# Mutating a minibinder against a Flavobacteriales DUF306 protein

The surface this binder covers on its target, a DUF306 domain-containing protein from Flavobacteriales, combines a helix bearing polar, charged and greasy side chains with a leucine-rich strand and an adjoining loop. The starting design, a helical minibinder of 75 residues, also lies against the target's hydrophobic N-terminal stretch. Every structure here, like every gain, loss or tie, is computed rather than measured.

Target sequence: MKNLFLSISAALILASCGTMSSPSASKVGKSQPSLANTKWTLADNVKGKIPTLNIEGEKITGNAGCNNYFGTVQLDAATGNFAAGQMGSTRMACDNMNVEQNFMDMMGKANKYVISGNTLELYKDNLLLLKFNKSE

Starting binder: QKFSTLQMYSAIKQFLEEVKKKLPKEEREEEMREFYREMMREVKRQGQDPKNFRQLFKFLMEDFGFEDLADFLDQ

Predicted starting complex, target first:
């Protein structure tokens, strides 16, 4: 299926720039700074609105690229645990729905977090999924 | 031009969806090997982390139920 292969390769050529350095994955599962009551902006360049992540108590909210989202979160700073749940969003139709769908999917799969200075990383076990810079 | 983890996740997921939908089982492993090699070549050319990409590809293969085809990633 050469057409399938070439189509995907063309999409990769159009990739944006601006990748940030990641903290070491060796901190995954260790004690972390509190994630409670913090605000974050995705470090990746994406088309459209840049996704955000806001934590207040056991609530998680933000923008997923087009729609606003909300849900619950369970956090444990002693082990760096992160678990988002009961996720919902507004239902606008947007050109960048693929960005939003995959951001929300990755958020739902993450189970660990690491904070290094002004960066937040969300992991599935030792696999980095999402990297954020601290918002104001 | 560098691509983000979100873009890699999206591209791999789209590819695996097409494989599952359109390819018979006996053609899947070879197509996955070719796609993986081409993406990995580009990841390395851009100075991106090859280990993170391999783990991401394996993770998404497992998520799609293709774990029995993932042995080539350990090469």
């Amino acid at each position: 299926m050469k057409n399938l292969f070439l189509s995907i390769s063309a999409a990769l050529i159009l990739a944006s720039c601006g990748t940030m350095s990641s903290p070491s994955a060796s901190k995954v599962g260790k004690s972390q700074p509190s994630l409670a009551n913090t605000k974050w902006t995705l470090a990746d360049n994406v088309k459209g609105k840049i996704p955000t992540l806001n934590i207040e108590g056991e609530k998680i909210t933000g923008n997923a690229g087009c729609n606003n989202y909300f849900g619950t979160v369970q956090l444990d700073a002693a082990t760096g645990n992160f678990a988002a749940g009961q996720m919902g969003s507004t239902r606008m139709a947007c050109d960048n729905m693929n960005v939003e769908q995959n951001f929300m999917d990755m958020m739902g799969k993450a189970n660990k977090y690491v904070i290094s200075g002004n960066t937040l990383e969300l992991y599935k076990d030792n696999l980095l999924l999402l990297k954020f810079n601290k918002s104001e | 031009q560098k691509f983000s983890t979100l873009q890699m996740y999206s591209a791999i997921k789209q590819f695996l969806e097409e494989v599952k939908k359109k390819l018979p089982k006996e053609e899947r492993e070879e197509e996955m090997r070719e796609f993986y090699r081409e993406m990995m070549r580009e990841v390395k050319r851009q100075g991106q982390d090859p280990k993170n990409f391999r783990q991401l590809f394996k993770f998404l293969m497992e998520d799609f139920g293709f774990e029995d085809l993932a042995d080539f990633l350990d090469q």

Each mutant is built on the baseline, meaning the best design so far. Residues belong to the binder unless identified as the target's.

## S10A

According to the prediction, S to A at position 10 makes the binder no better or worse at holding the target. S10, on helix 1, hydrogen-bonds to target N102, which alanine only grazes. That bond looks dispensable, though new contacts with target M20 and S21 may compensate. The baseline stays.

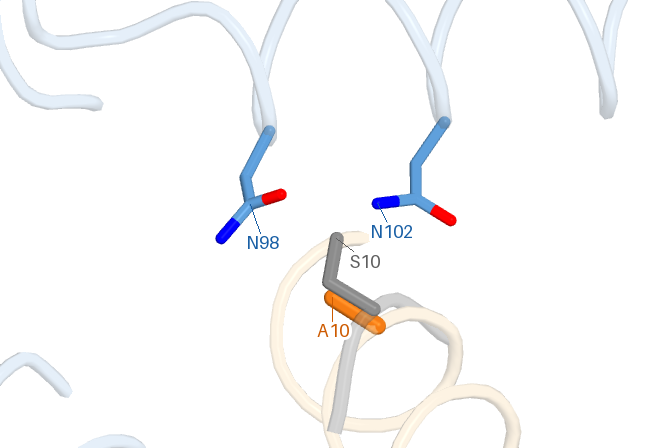
S10A beside target N98 and N102, with the old side chain gray, the new one orange and target residues blue. The close-ups each come from a single predicted structure, whose polar contacts are dashed; the text counts only contacts that most of the models share.

## K2R, F3Y and F59S

Should the binder carry K to R at position 2, F to Y at 3 and F to S at 59, its predicted affinity holds steady. The opening loop gives up a backbone hydrogen bond to target C17 and packing against target L12. On helix 3, serine loses most of F59's contact with target K109, K124 and L127. A new hydrogen bond from N52 to the backbone of target L128 may offset this. Nothing is kept.

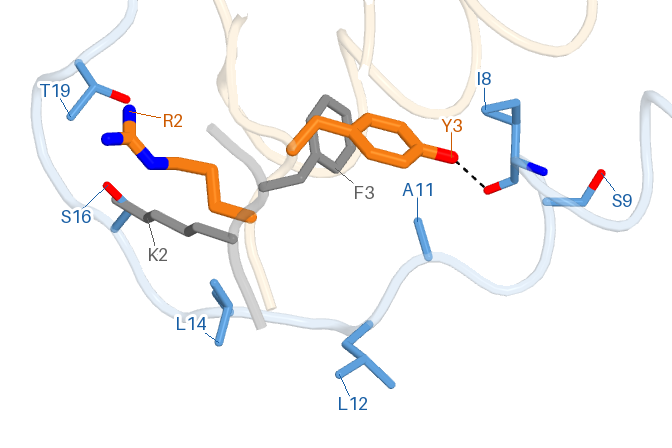
F3Y and K2R, with target residues including L12, S16 and T19.

## Y9N, K13H and K22L

Judged against the baseline, Y to N at position 9, K to H at 13 and K to L at 22 confer greatly diminished predicted binding. Y9 lies along the target helix, hydrogen-bonding to its D105 and K109, and K13 forms a salt bridge with that same aspartate. K22 has no lasting contact. The mutant cannot be placed reliably, so blaming positions 9 and 13 is an inference. It is dropped.

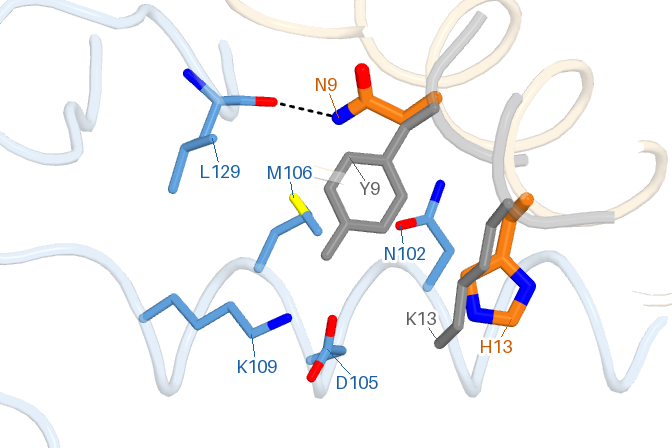
Y9N and K13H, with target N102, D105, M106, K109 and L129.

## T5K, Q7W and E31I

Substituting T to K at position 5, Q to W at 7 and E to I at 31 sharply reduces modelled affinity. T5 rests on target L129, whereas lysine meets target L128 and makes a backbone hydrogen bond to target D44. W7 loses glutamine's faint contacts, and I31 leaves target M1. No single culprit is isolated, and the baseline stands.

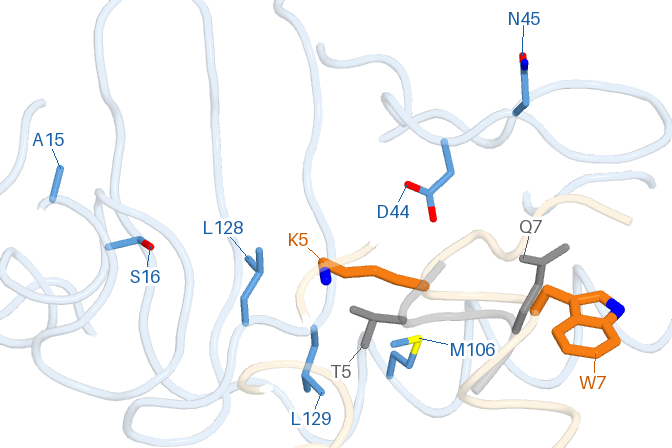
T5K and Q7W, with target residues including D44, N45, L128 and L129.

## Y9A, E18Q and E31Q

According to the prediction, Y to A at position 9, with E to Q at both 18 and 31, makes the binder much worse at holding the target. Alanine only brushes target M106, and the glutamines let go of target L4 and M1. Losing the ring that covers the target helix is the likeliest cause, though this mutant cannot establish that. All are discarded.

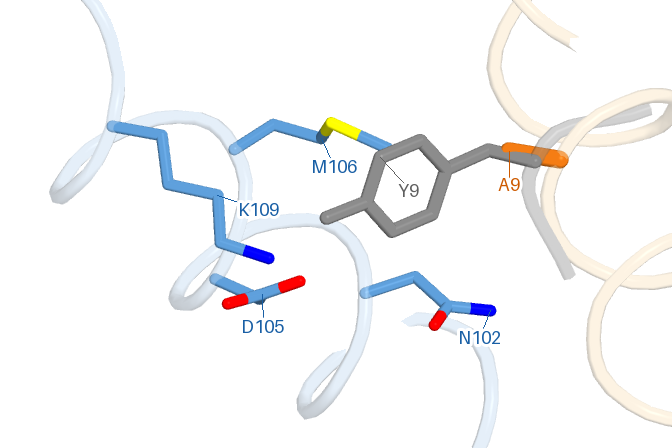
Y9A, with target N102, D105, M106 and K109.

## K2L, E34K and L56K

Should the binder carry K to L at position 2, E to K at 34 and L to K at 56, its expected affinity falls steeply. L2 loses the backbone bond to target C17, and K34 loses a slight touch on target F5. K56 still meets target L127, but putting a charge against leucine may be costly. The binder also shifts, breaking S4's hydrogen bond to target D44. None carries forward.

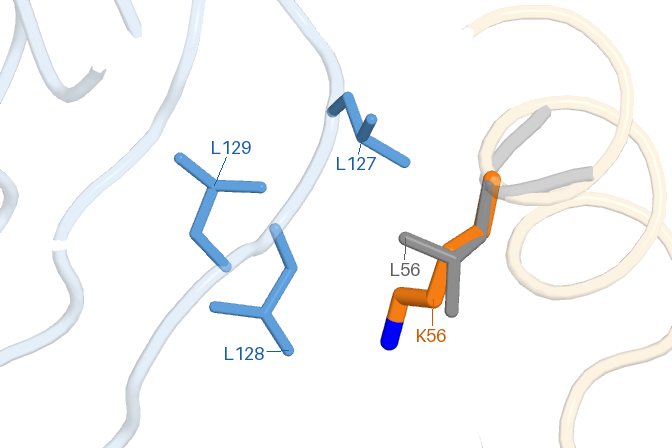
L56K, with target L127, L128 and L129.

## K13Y, F15N and E38F

Judged against the baseline, K to Y at position 13, F to N at 15 and E to F at 38 confer no real change in computed binding. Tyrosine forfeits the salt bridge to target D105, and N15 largely withdraws from target I8. F38 lies against target F5 and S9, perhaps balancing those losses. The baseline is unchanged.

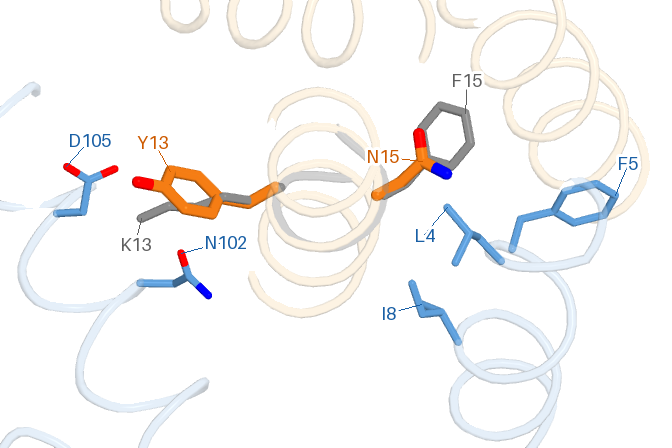
K13Y and F15N, with target L4, F5, I8, N102 and D105.

## E18A, F35L and L56A

Substituting E to A at position 18, F to L at 35 and L to A at 56 reduces predicted affinity. Each side chain shrinks: A18 leaves target L4, L35 leaves target F5 and I8, and A56 scarcely reaches target L127. The binder moves, and Y9 loses its hydrogen bond to target D105. Lost packing plausibly explains the decline, and the mutant is set aside.

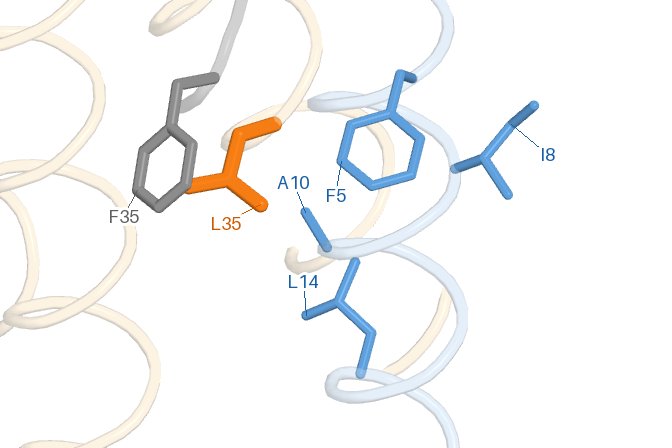
F35L, with target F5, I8, A10 and L14.

## K2P, E38M and F59L

According to the prediction, K to P at position 2, E to M at 38 and F to L at 59 make the binder better at holding the target. P2 and M38 release target C17 and F5, while leucine retains phenylalanine's contacts with target K109, K124 and L127. Q55 now settles against target L127, and Y9 trades its hydrogen bond to target K109 for packing. A smaller hydrophobe may seat helix 3 better, but the credit belongs to the set, which becomes the baseline.

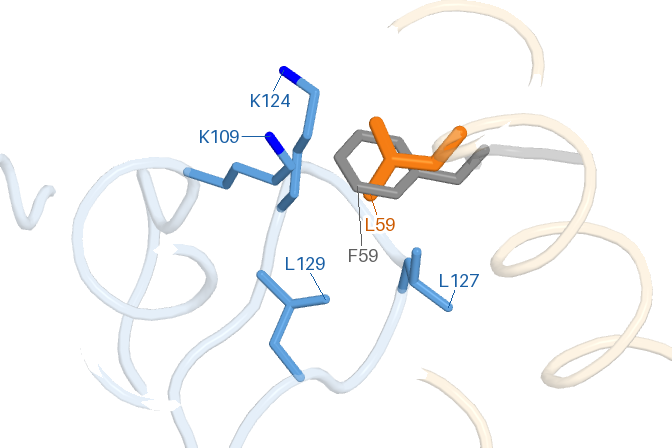
F59L, with target K109, K124, L127 and L129.

## L6M, Y9L and S10H

Should the binder carry L to M at position 6, Y to L at 9 and S to H at 10, its modelled affinity stays level. L6 rests on target N102, while flexible methionine also reaches target residues including L42, V46, V99 and F103. L9 keeps target N102 and M106 but loses the target's D105 and K109. Position 10's hydrogen bond moves from target N102 to N98. Gains may cancel losses, and nothing is adopted.

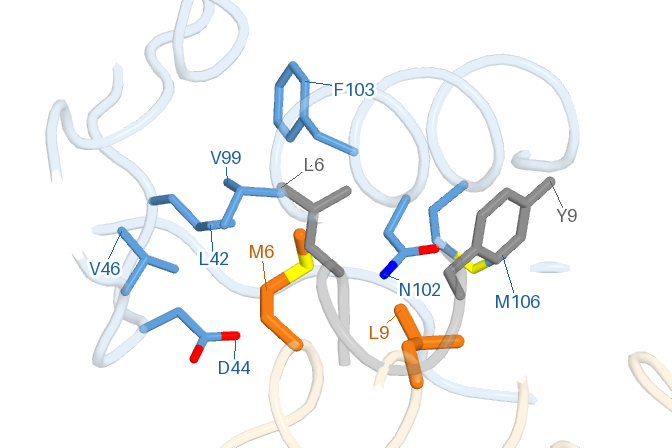
L6M and Y9L, with target residues including L42, V99, F103 and M106.

## Y9F

Judged against the baseline, Y to F at position 9 confers essentially no change in predicted binding. Removing the hydroxyl removes the hydrogen bond to target D105, yet the ring still covers target N102, D105, M106 and K109. This suggests that packing matters more here than the hydrogen bond. Tyrosine stays.

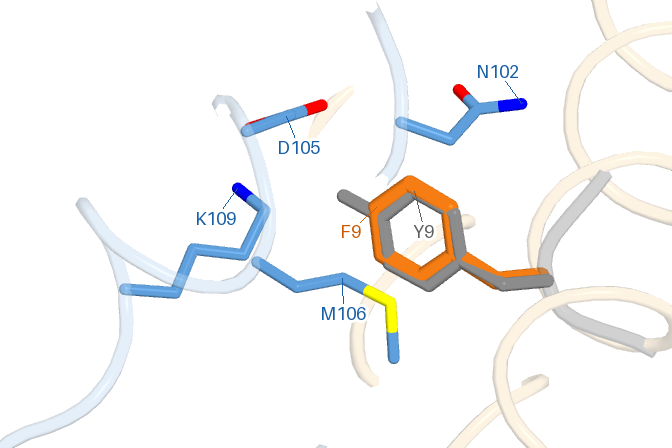
Y9F, with target N102, D105, M106 and K109.

## L6A, N52E and L56M

Substituting L to A at position 6, N to E at 52 and L to M at 56 greatly reduces computed affinity. A6 leaves target N102 and only skims target D44 and V46, while nearby S4 loses its hold on that aspartate. E52 turns from the edge of target L127 to target M20, and M56 preserves leucine's contact with target L127. Lost bulk at position 6 is a reasonable but unproven suspect. The baseline remains.

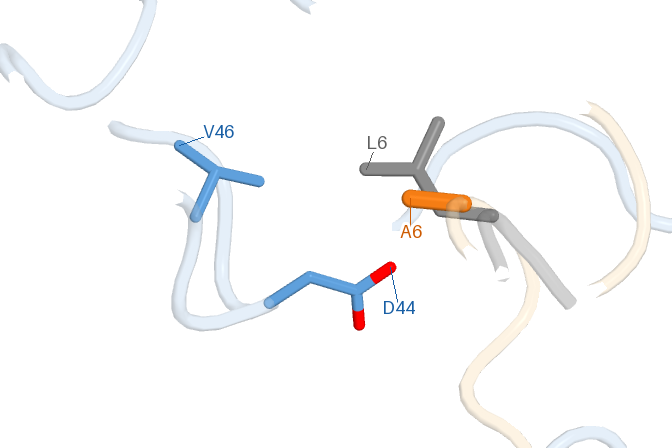
L6A near target D44 and V46, with the old binder laid onto the new pose.

## K21E, Q55N and D68G

According to the prediction, K to E at position 21, Q to N at 55 and D to G at 68 leave the binder's hold about the same. Positions 21 and 68 make no lasting contact before or after. The shorter N55 loosens against target L127, while E42 picks up target I13. Glutamine's packing seems expendable in this setting, but the mutations are not kept.

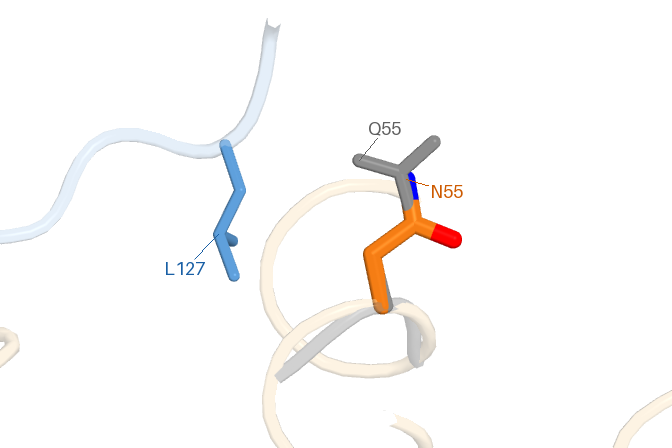
Q55N near target L127, with the old binder laid onto the new pose.

## N52H

Should the binder carry N to H at position 52, its predicted affinity rises. This helix 3 asparagine only grazes target L127, whereas histidine hydrogen-bonds to the backbone of target L128. Even a greasy strand offers polar backbone groups, and the rigid imidazole may be well placed to reach one. Asparagine makes such a bond in the earlier mutant containing F59S, but amid lost contacts and with no net gain. H52 joins the baseline.

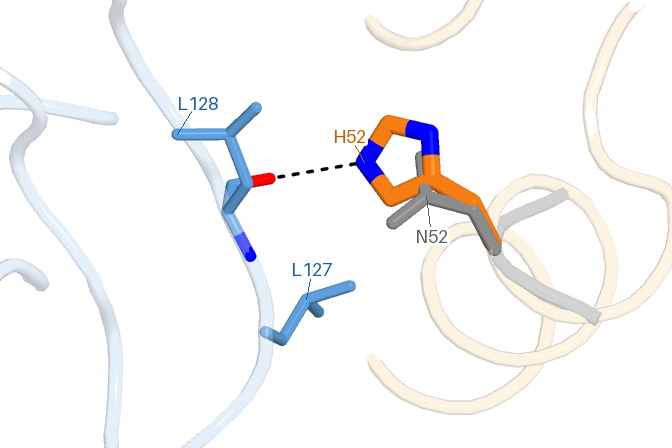
N52H near target L127 and L128, with the old binder laid onto the new pose.

## F3M, S10A and K13R

Judged against the baseline, F to M at position 3, S to A at 10 and K to R at 13 confer improved modelled binding. The binder shifts, M3 drops phenylalanine's contact with target S16, and A10 sits against target N102 where serine hydrogen-bonds. Arginine loses lysine's bond to target N102 but keeps the salt bridge to target D105 and adds packing there, perhaps through its broad guanidinium group. S10A alone is neutral in the starting design, and no mutation is isolated here. All three enter the baseline.

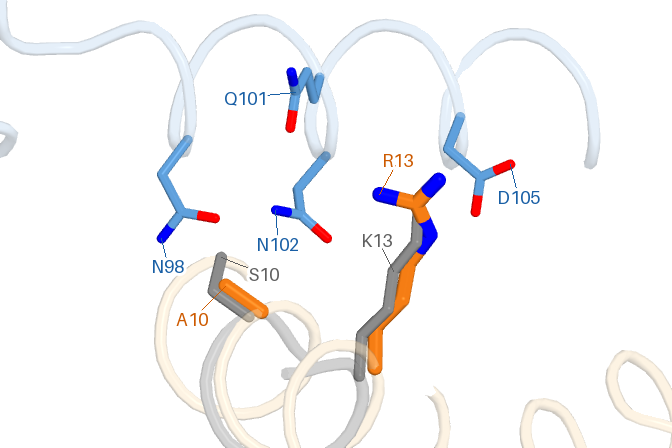
K13R and S10A, with target N98, Q101, N102 and D105.

## R13K, H52F and D63W

Substituting R to K at position 13, H to F at 52 and D to W at 63 severely reduces expected affinity. Lysine retains the salt bridge to target D105 without arginine's packing. F52 leans on target L127, but its ring cannot hydrogen-bond to target L128. W63 touches target K109 without aspartate's salt bridge. The pose changes, and the lost polar links probably contribute together. The baseline holds.

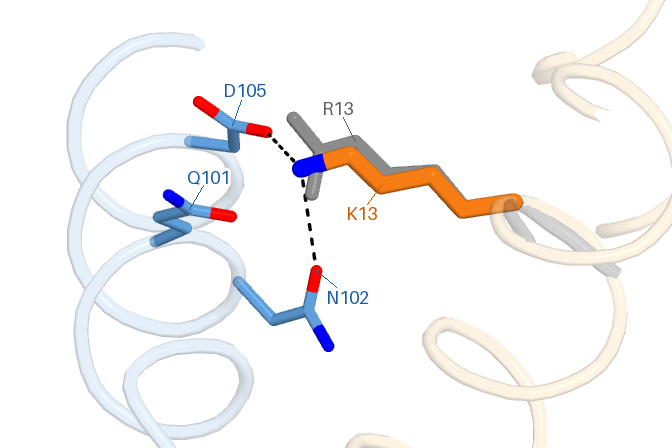
R13K near target Q101, N102 and D105, with the old binder laid onto the new pose.

## L6R

According to the prediction, L to R at position 6 makes the binder far worse at holding the target. In this baseline, leucine nestles against target V99 and F103. Arginine abandons them, forming a salt bridge with target D44 and a hydrogen bond to the backbone of target N45 as the binder shifts. These polar contacts apparently cannot repay the lost hydrophobic fit and the cost of stripping water from a charge. Leucine stays.

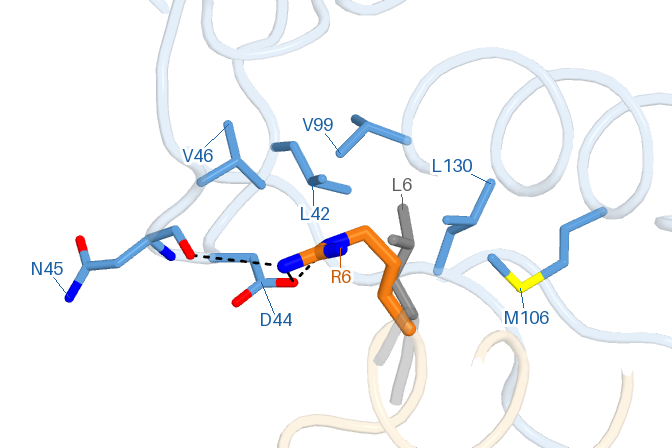
L6R, with target residues including D44, N45, V46, V99 and M106.

## Y9A

Should the binder carry Y to A at position 9 alone, its computed affinity drops sharply. Tyrosine's broad packing and its hydrogen bonds to target D105 and K109 give way to glancing contact with target N102 and M106. The binder moves, and L6, A10 and D63 also lose contacts. Since phenylalanine is tolerated, as is leucine alongside other mutations, missing hydrophobic bulk is the likely cause. Y9 is retained.

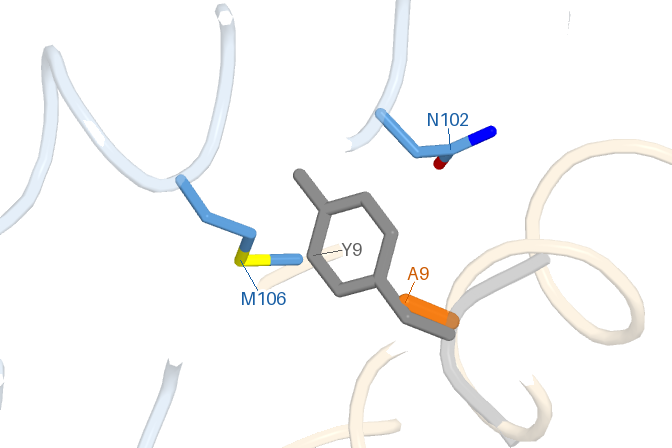
Y9A near target N102 and M106, with the old binder laid onto the new pose.

## E29L

Judged against the baseline, E to L at position 29 confers no appreciable change in predicted binding. The pose moves, but neither side chain at this helix 2 position steadily engages the target, which fits a neutral result. The mutation is not kept.

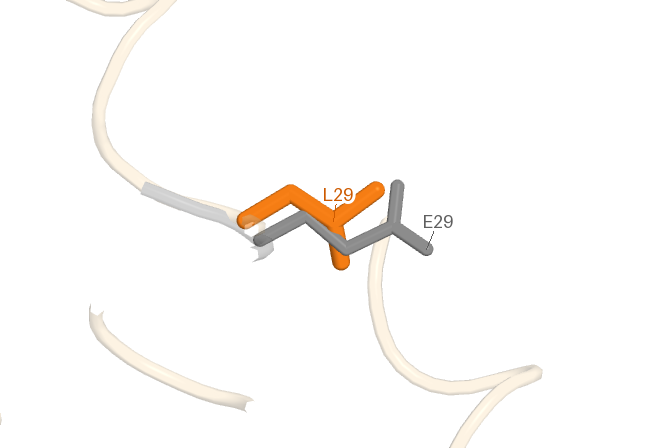
E29L, with no target residue close enough to be drawn.

## What this target wants from a binder

The best design carries K2P, F3M, S10A, K13R, E38M, N52H and F59L. It is predicted to bind far better than the start, with a confidently modelled interface.

Final binder: QPMSTLQMYAAIRQFLEEVKKKLPKEEREEEMREFYRMMMREVKRQGQDPKHFRQLFKLLMEDFGFEDLADFLDQ

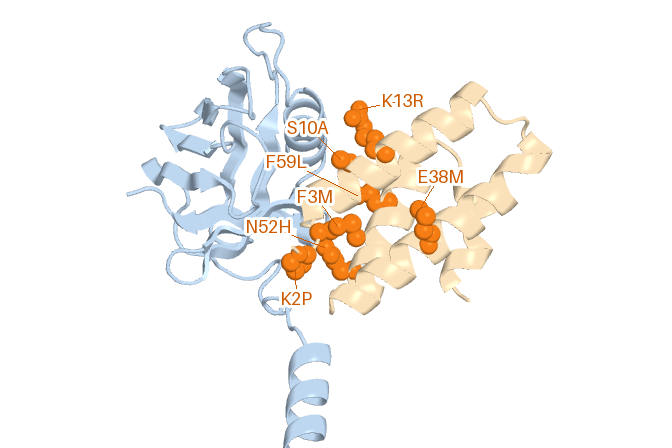
The final complex, with the target pale blue, the binder pale orange and side chains that differ from the start as orange spheres.

The predictions favor substantial hydrophobic side chains at positions 6 and 9 of helix 1. Position 6 suits leucine, or possibly methionine, against target V99 and F103. Position 9 suits tyrosine or phenylalanine across target N102, D105 and M106. Around them, S4 hydrogen-bonds to target D44, T5 rests on target L129, A10 fits against target N102, and R13 pairs with target D105, although the last two improve the design only as part of a group.

On helix 3, the predictions favor histidine at 52 to reach the backbone of target L128, the only mutation that improves the design on its own. Leucines at 56 and 59 cover target L127, and aspartate at 63 pairs with target K109, though the evidence for these comes from combined mutations. The target's N-terminal stretch appears optional, since the final interface does without it.

The clearest things to avoid are arginine at 6 and alanine at 9, each enough alone to cause a large predicted loss. Shrinking position 6, replacing L56, or removing the polar groups at 52 and 63 also deserves caution, because every mutant that does so is predicted to bind worse.